The target is a UPF0033 domain-containing protein from the TACK group, or possibly one domain of it.

Target sequence: MSSLKIYKELDLTSSSCAGPIGELSSVIDELRDGEAVKVILGDEATKKDITLWSKKKGLKIVQESQEGSKYVLLISK

Starting antibody Fv, numbered sequentially along its heavy (H:) and light (L:) chains: VH: QVQLQESGPGLVKPSQTLSLTCSFSGFSLSEEGYEVGWIRQPSGKGLEWLAYIDWDDDTGYNPSLKSRLTISKDTSKNQVSLKITSVTAADTAVYFCARISIYPLDYWGQGTLVTVSS VL: DIQMTQSTSSLSASVGDRVTITCRASQRIISDLAWYQQKPGKAVKLLINSASILQSGVPSRFSGSGSGTDYTLTISSLQQEDFATYFCQQTNSDTVTFGQGTKLEIK

Structure prediction before any mutation:
């Protein structure tokens, strides 16, 4: 089946900008085709940083949502 | 707009072959990443997955029913067909087709009732 | 195969209530879970993918949460149009399995 599978869920709501990118980068290195990482973020500034970083790495942001004050990104290769 | 619609015989006699067709629009199985699947629901019961076929002709079947199921597609007509051989009363159900994309079963048809009765 | 269990087969509730529907997987599935809404005679609607991500056009009163084996669908303020049967589905494996469904009825 071609639907995405969640490889890992990262709750980065308490992390600074540098911390979230480091954690995400190591998980992305493990990611395979057909998999995605679900990333939970605590503020819009961090969301913007992760979005920019993802574009520079050639990653796809498959879906964005907001859950209350939290931002959720679904990122794939 | 993505739409799917099931068509079937309504009534089938035991031991016969049930043939169902899913006609869809708003996407094509020539496009990488799309699949169409079949799900059924007996009256008052849960959903049971049957089979899928993807853009690349890969198929999957519910293992408990695999020997009786055949799924096929006609990409040029935007149709997917399901056959179920040797039907019994246990095959009486509403039959749904649905699309699979990067999301699971993101669009469904309204369903078609098939009754197996002598 | 991964078994999905919705232990509650029906719930009665009133418009305005907060409603929670639960779903349990027989093994850990790391947010590989979808929620569906079914009304008689209508196409089934995908509400939530990846445990908590709302599909486009789904009202914000719907939310999903959970991880590992235990997942919930919450309707924060029940509306008349929300009376339906709700199914979970695991998306972790190539074998598709659904929960038994939870019917939400008007009290």
């Amino acid at each position: 089946m071609s639907s995405l599978k969640i490889y890992k869920e990262l709750d980065l709501t308490s992390s600074s900008c540098a911390g979230p990118i480091g954690e995400l980068s190591s998980v992305i290195d493990e990611l395979r085709d057909g998999e995605a990482v679900k990333v939970i973020l605590g503020d819009e500034a961090t969301k913007k940083d992760i979005t920019l970083w993802s574009k520079k790495k050639g990653l796809k942001i498959v879906q964005e949502s907001q859950e209350g004050s939290k931002y959720v990104l679904l990122i794939s290769k | 707009q993505v739409q799917l619609q099931e068509s079937g015989p309504g009534l089938v006699k035991p031991s016969q072959t049930l043939s169902l067709t899913c006609s869809f629009s708003g996407f094509s199985l020539s496009e990488e990443g799309y699949e169409v699947g079949w799900i059924r629901q007996p009256s008052g019961k849960g959903l049971e997955w049957l089979a899928y076929i993807d853009w690349d002709d890969d198929t999957g079947y519910n293992p408990s029913l695999k020997s009786r199921l055949t799924i096929s597609k006609d990409t040029s007509k935007n149709q997917v067909s399901l056959k179920i051989t040797s039907v019994t009363a246990a095959d009486t159900a509403v039959y749904f087709c649905a699309r699979i994309s990067i999301y699971p079963l993101d669009y469904w048809g309204q369903g078609t009732l098939v009754t197996v009765s002598s | 195969d991964i078994q999905m269990t919705q232990s509650t087969s029906s719930l009665s509730a009133s418009v305005g209530d907060r409603v929670t529907i639960t779903c349990r997987a027989s093994q850990r599935i790391i947010s590989d879970l979808a929620w569906y809404q079914q009304k008689p005679g209508k196409a089934v609607k995908l509400l939530i993918n990846s445990a908590s991500i709302l599909q486009s056009g789904v009202p914000s009163r719907f939310s999903g949460s959970g991880s590992g084996t235990d997942y919930t669908l919450t309707i924060s303020s029940l509306q008349q149009e929300d009376f339906a049967t709700y199914f979970c589905q695991q998306t972790n494996s190539d074998t598709v399995t659904f929960g038994q469904g939870t019917k939400l009825e008007i009290k």

Nothing here was measured at the bench: every structure and every effect on binding is a computed prediction.

## Step 1: L:I53T

In predicted binding, the L:I53T variant underperforms the current lead, which for now is the starting design. The change replaces a hydrophobic side chain in CDR-L2 with a smaller, polar one. Neither design can be placed reliably on the target, so contacts cannot explain the result.

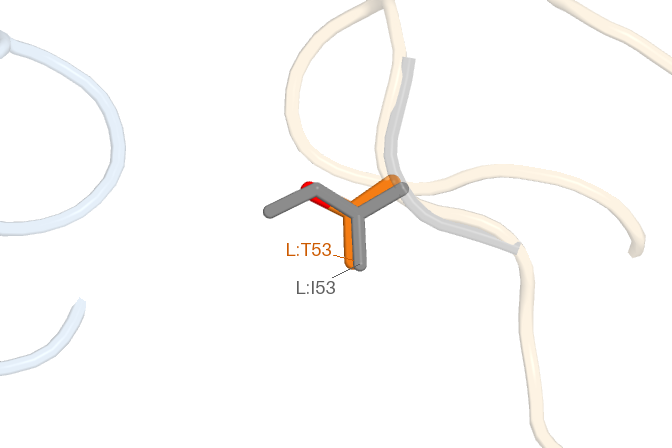
L:I53T with the old binder laid onto the new pose, the old side chain gray and the new one orange; target residues, blue in close-ups, are too distant to appear. Only one of the repeated predictions is pictured each time, with dashes for its possible hydrogen bonds; the text follows the consensus of the predictions, so the two can differ.

## Step 2: L:D32M

Next comes L:D32M, and this binder is predicted to bind more weakly than the current lead. A short acidic residue in CDR-L1 becomes a flexible, nonpolar one. The binding pose remains uncertain, and the aspartate stays.

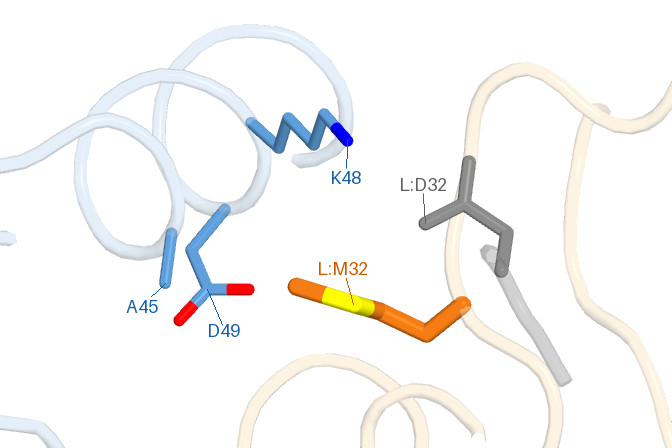
L:D32M near target A45, K48 and D49, with the old binder laid onto the new pose.

## Step 3: L:I53T/L:L54T

With L:I53T/L:L54T, modelled binding drops. Two neighboring hydrophobic residues in CDR-L2 become threonines, but there is no dependable pose to show what either does. Both changes are discarded.

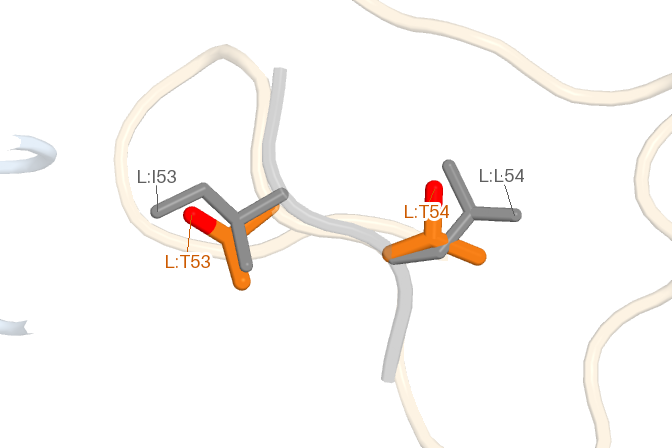
L:I53T/L:L54T, with the old binder laid onto the new pose and no target residue close enough to draw.

## Step 4: L:I30L/L:S52N

The L:I30L/L:S52N variant falls short of the current lead in computed binding. One change moves a side-chain branch in CDR-L1, and the other trades a hydroxyl for an amide in CDR-L2. With the pose still unresolved, the cause is unclear, and the starting design remains the lead.

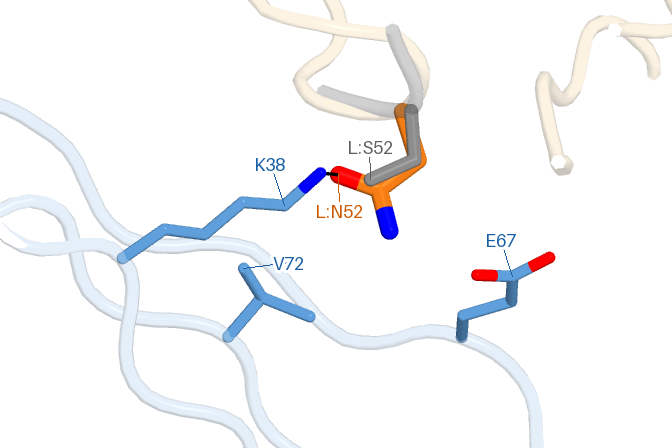
L:S52N with target K38, E67 and V72.

## Step 5: H:E35D

This step tests H:E35D, which is predicted to bind more strongly than the current lead. The complex now has a well-defined pose. H:D35, in CDR-H1, rests against target M1 and S2, hydrogen bonding to both the backbone and the side chain of S2.

Aspartate keeps glutamate's charge but is one methylene shorter, so it may hold its carboxylate against the target's N-terminus with less freedom to wander. H:E35D is carried forward.

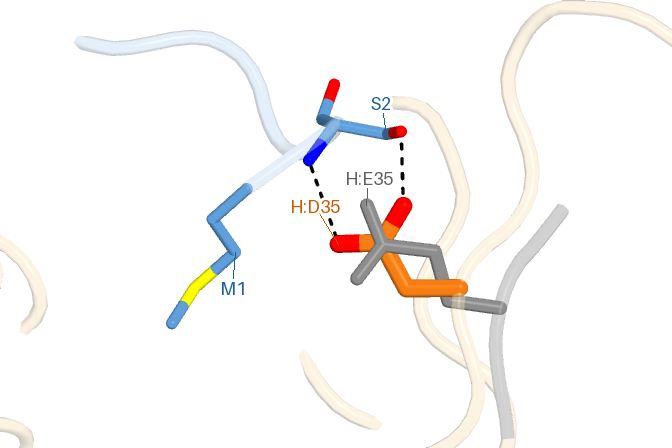
H:E35D beside target M1 and S2.

## Step 6: L:I53T

When L:I53T is made in the new lead, predicted binding drops sharply. L:I53 lies against Q63, V72 and L74 on the target's strands, whereas the threonine variant has no reliable pose. This lead probably depends on that largely hydrophobic contact, which a smaller, polar residue would struggle to supply. The change is not kept.

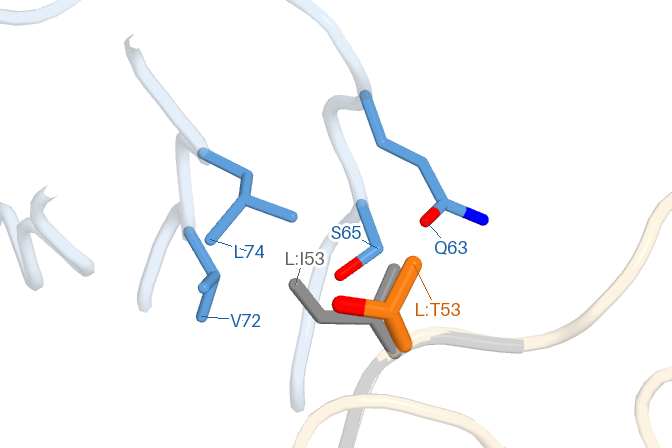
L:I53T laid onto the earlier design's pose, with target Q63, S65, V72 and L74.

## Step 7: H:Y103T/L:A51N

Modelled binding of the H:Y103T/L:A51N variant roughly parallels the current lead. In CDR-H3, H:Y103 packs against target Q63, while threonine only grazes Q63 and S3. In CDR-L2, L:A51 and its asparagine replacement both just brush target K38. A backbone hydrogen bond between L:L54 and target Q63 also disappears.

These contacts with Q63 appear dispensable here, although one change could be masking the other. The lead stays as it is.

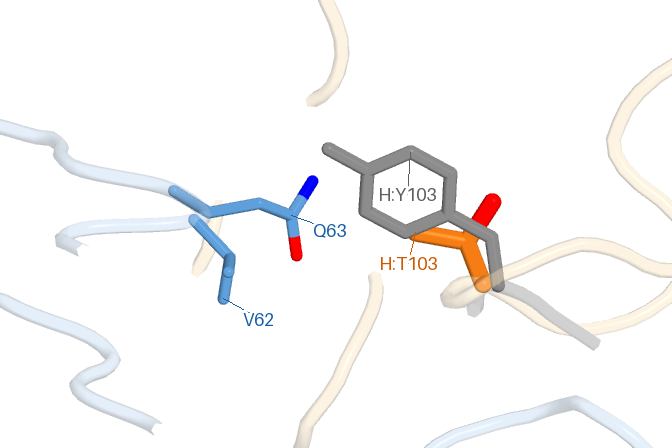
H:Y103T with target V62 and Q63.

## Step 8: L:D32N

The next change is L:D32N, and the binder is expected to bind more strongly than the current lead. Before and after, this CDR-L1 residue sits against target K5 and I6 and hydrogen bonds to the I6 backbone, so the contacts alone do not explain the gain.

One possibility is that a neutral amide is easier to bury against backbone than a charged carboxylate, and it can donate hydrogen bonds as well as accept them. L:D32N joins H:E35D in the lead.

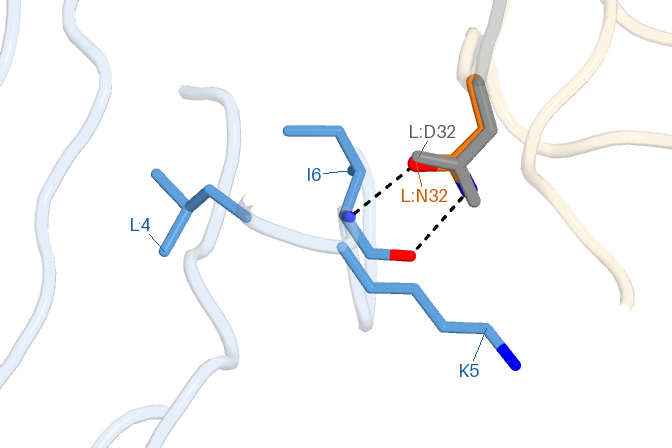
L:D32N alongside target L4, K5 and I6.

## Step 9: H:S101Q

Given H:S101Q, computed binding falls. This CDR-H3 position forms a backbone-to-backbone hydrogen bond with target S3, and glutamine preserves it. The loss has no visible cause in the contacts, though a long, flexible side chain may suit the loop less well than a short one. Serine stays.

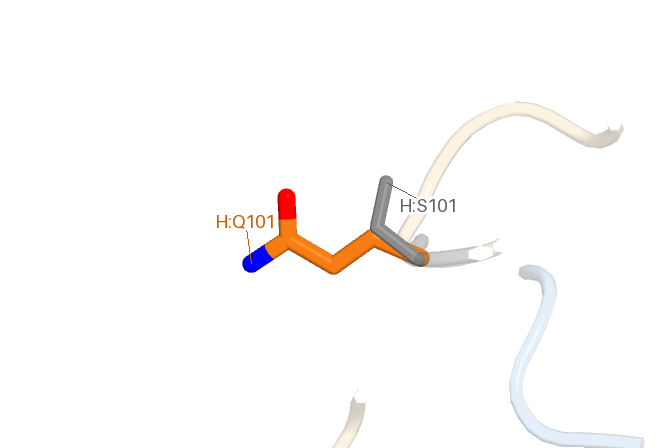
H:S101Q, with no target residue close enough to draw.

## Step 10: H:P104L

The H:P104L variant underperforms the current lead by a wide margin in predicted binding. H:P104 makes only glancing contact with target S3, yet with leucine the antibody can no longer be placed with confidence.

Proline restricts the backbone, so it may shape CDR-H3 for pairing with the target. Leucine's extra bulk could also be hard to accommodate. The lead keeps its proline.

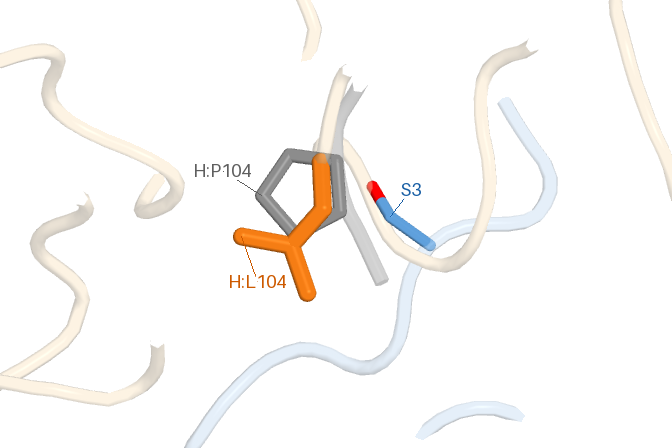
H:P104L laid onto the earlier design's pose, near target S3.

## Step 11: L:N32R

This step tests L:N32R, which is predicted to bind far more weakly than the current lead. Asparagine fits against target K5 and I6 and bonds to the I6 backbone, while arginine leaves the pose uncertain. A long, charged side chain probably fits poorly so close to the target's main chain, and nearby K5 may repel it. L:N32 is retained.

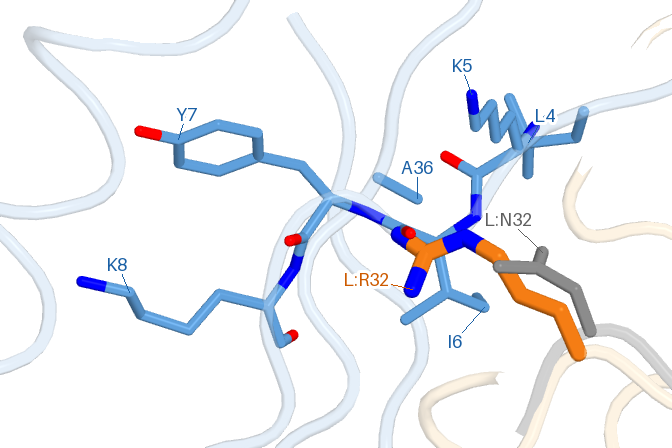
L:N32R laid onto the earlier design's pose, with target L4 through K8 and A36.

## Step 12: L:I53T/L:N92F

With L:I53T/L:N92F, modelled binding rises. L:T53 still touches target Q63 but gives up isoleucine's contacts with V72 and L74. In CDR-L3, L:F92 makes the same backbone hydrogen bond to target K5 as the asparagine it replaces.

Other contacts shift around them. L:I30 now packs against target E9, L:S31 meets target K38, and L:S52 hydrogen bonds to target S65. Meanwhile, H:Y103 stops packing against target Q63, and L:S50 loses both its contact with target I6 and its backbone hydrogen bond to K38.

The light chain seems to settle differently, which may make up for the missing isoleucine. L:I53T alone lowers predicted binding in earlier leads, but L:N92F has no separate test, so the gain belongs to the pair. Both are carried forward.

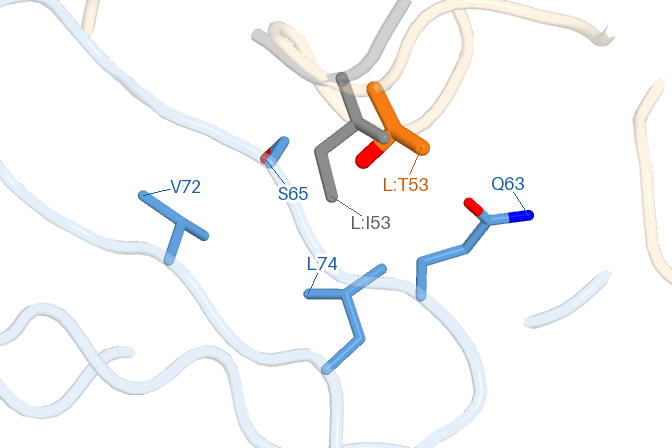
L:I53T with target Q63, S65, V72 and L74.

## Step 13: H:S101T

The H:S101T variant about matches the current lead in computed binding. The main-chain hydrogen bond with target S3 persists. Set beside the glutamine result, this suggests that the position is comfortable with a small, hydroxyl-bearing side chain. The lead keeps serine.

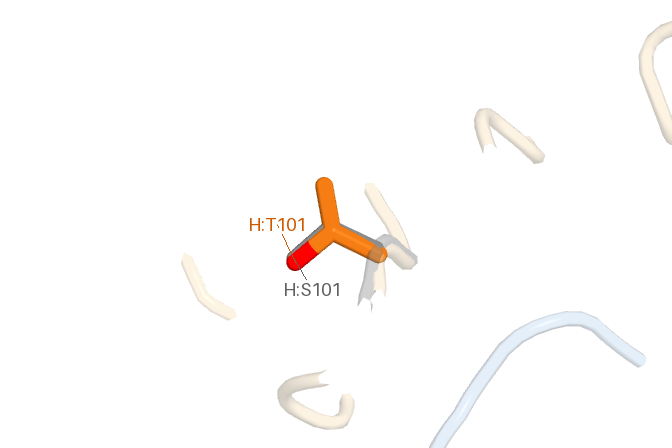
H:S101T, with no target residue near enough to appear.

## Step 14: H:D35E/L:S31G

Next is H:D35E/L:S31G, a binder expected to bind more weakly than the current lead. H:E35 reproduces aspartate's packing against target M1 and S2 and its hydrogen bonds to S2. In CDR-L1, however, L:S31 hydrogen bonds to target E9 and K38 and leans on K38, whereas glycine merely skims I6. Contacts between H:I100 and target S3 and between L:I30 and target E9 also go, while L:S65 gains one with target E67.

Losing the serine hydroxyl is a plausible cause, but step 5 also favors aspartate over glutamate, so both changes may contribute. Neither is kept.

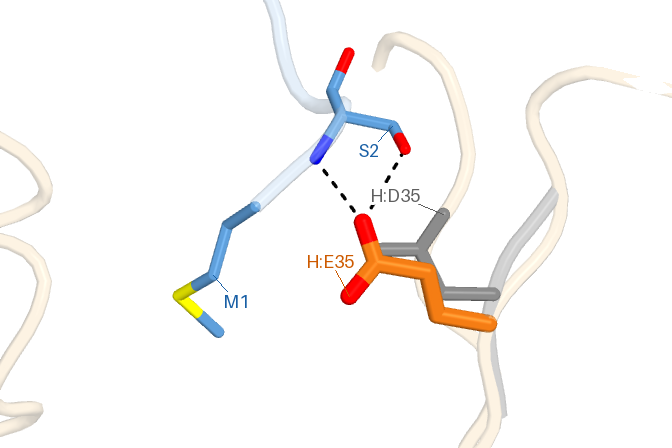
H:D35E beside target M1 and S2.

## Step 15: H:I100V/H:Y103K

Given H:I100V/H:Y103K, predicted binding falls steeply. In the current lead, H:I100 packs against target M1 and S3, and H:Y103 hydrogen bonds to target Q63. With both CDR-H3 residues changed, no trustworthy pose emerges.

Valine may cover M1 less well, and lysine puts a flexible, charged chain in place of an aromatic ring. Their effects cannot be separated, and both are discarded.

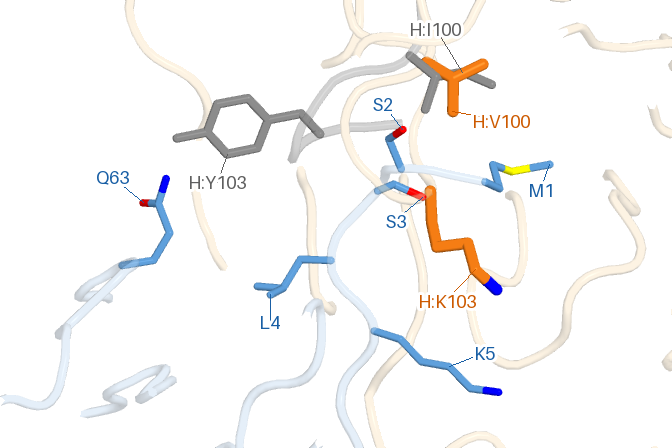
H:I100V/H:Y103K laid onto the earlier design's pose, with target M1 through K5 and Q63.

## The best design and what the target wants

The step 12 design, H:E35D/L:D32N/L:I53T/L:N92F, ranks highest, with a confidently modelled interface and far better predicted binding than the start.

Its sequence: VH: QVQLQESGPGLVKPSQTLSLTCSFSGFSLSEEGYDVGWIRQPSGKGLEWLAYIDWDDDTGYNPSLKSRLTISKDTSKNQVSLKITSVTAADTAVYFCARISIYPLDYWGQGTLVTVSS VL: DIQMTQSTSSLSASVGDRVTITCRASQRIISNLAWYQQKPGKAVKLLINSASTLQSGVPSRFSGSGSGTDYTLTISSLQQEDFATYFCQQTFSDTVTFGQGTKLEIK

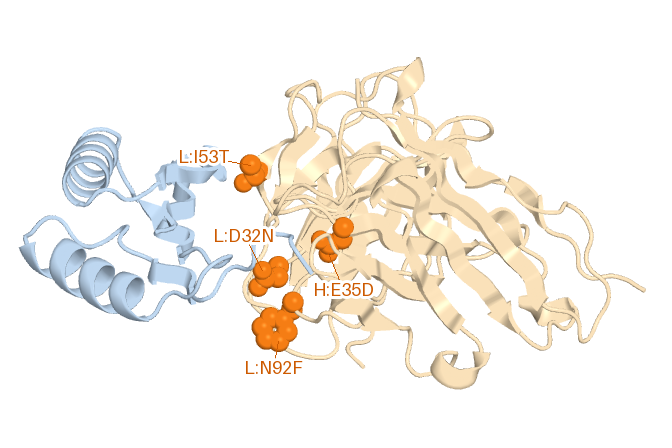
The whole final complex, with the target pale blue, the binder pale orange and the side chains that differ from the start as orange spheres.

The predictions favor a binder that holds the target's N-terminal loop through both packing and backbone hydrogen bonds. Aromatic and aliphatic residues (H:W49, H:Y52, H:I100 and L:V96) surround target M1, while a short acidic side chain, H:D35, bonds to S2. In CDR-H3, H:S101 and H:I102 pair backbone to backbone with target S3 and L4, and the loop does best with serine or threonine at H:101 and proline at H:104. Farther along, L:F92 makes a backbone hydrogen bond to target K5, and a compact neutral amide, L:N32, suits the I6 backbone.

On the target's strands, the favored design uses mostly hydroxyl-bearing residues: L:S31 meets E9 and K38, L:S52 meets S65 and E67, and L:T53 and H:Y103 meet Q63. L:I30 adds packing against target K8 and E9. Threonine at L:53 is favored only alongside L:F92, and isoleucine is preferred wherever that change is tested alone.

The predictions argue against long side chains at L:32 and H:101, leucine in place of H:P104, and the pairs H:D35E/L:S31G and H:I100V/H:Y103K.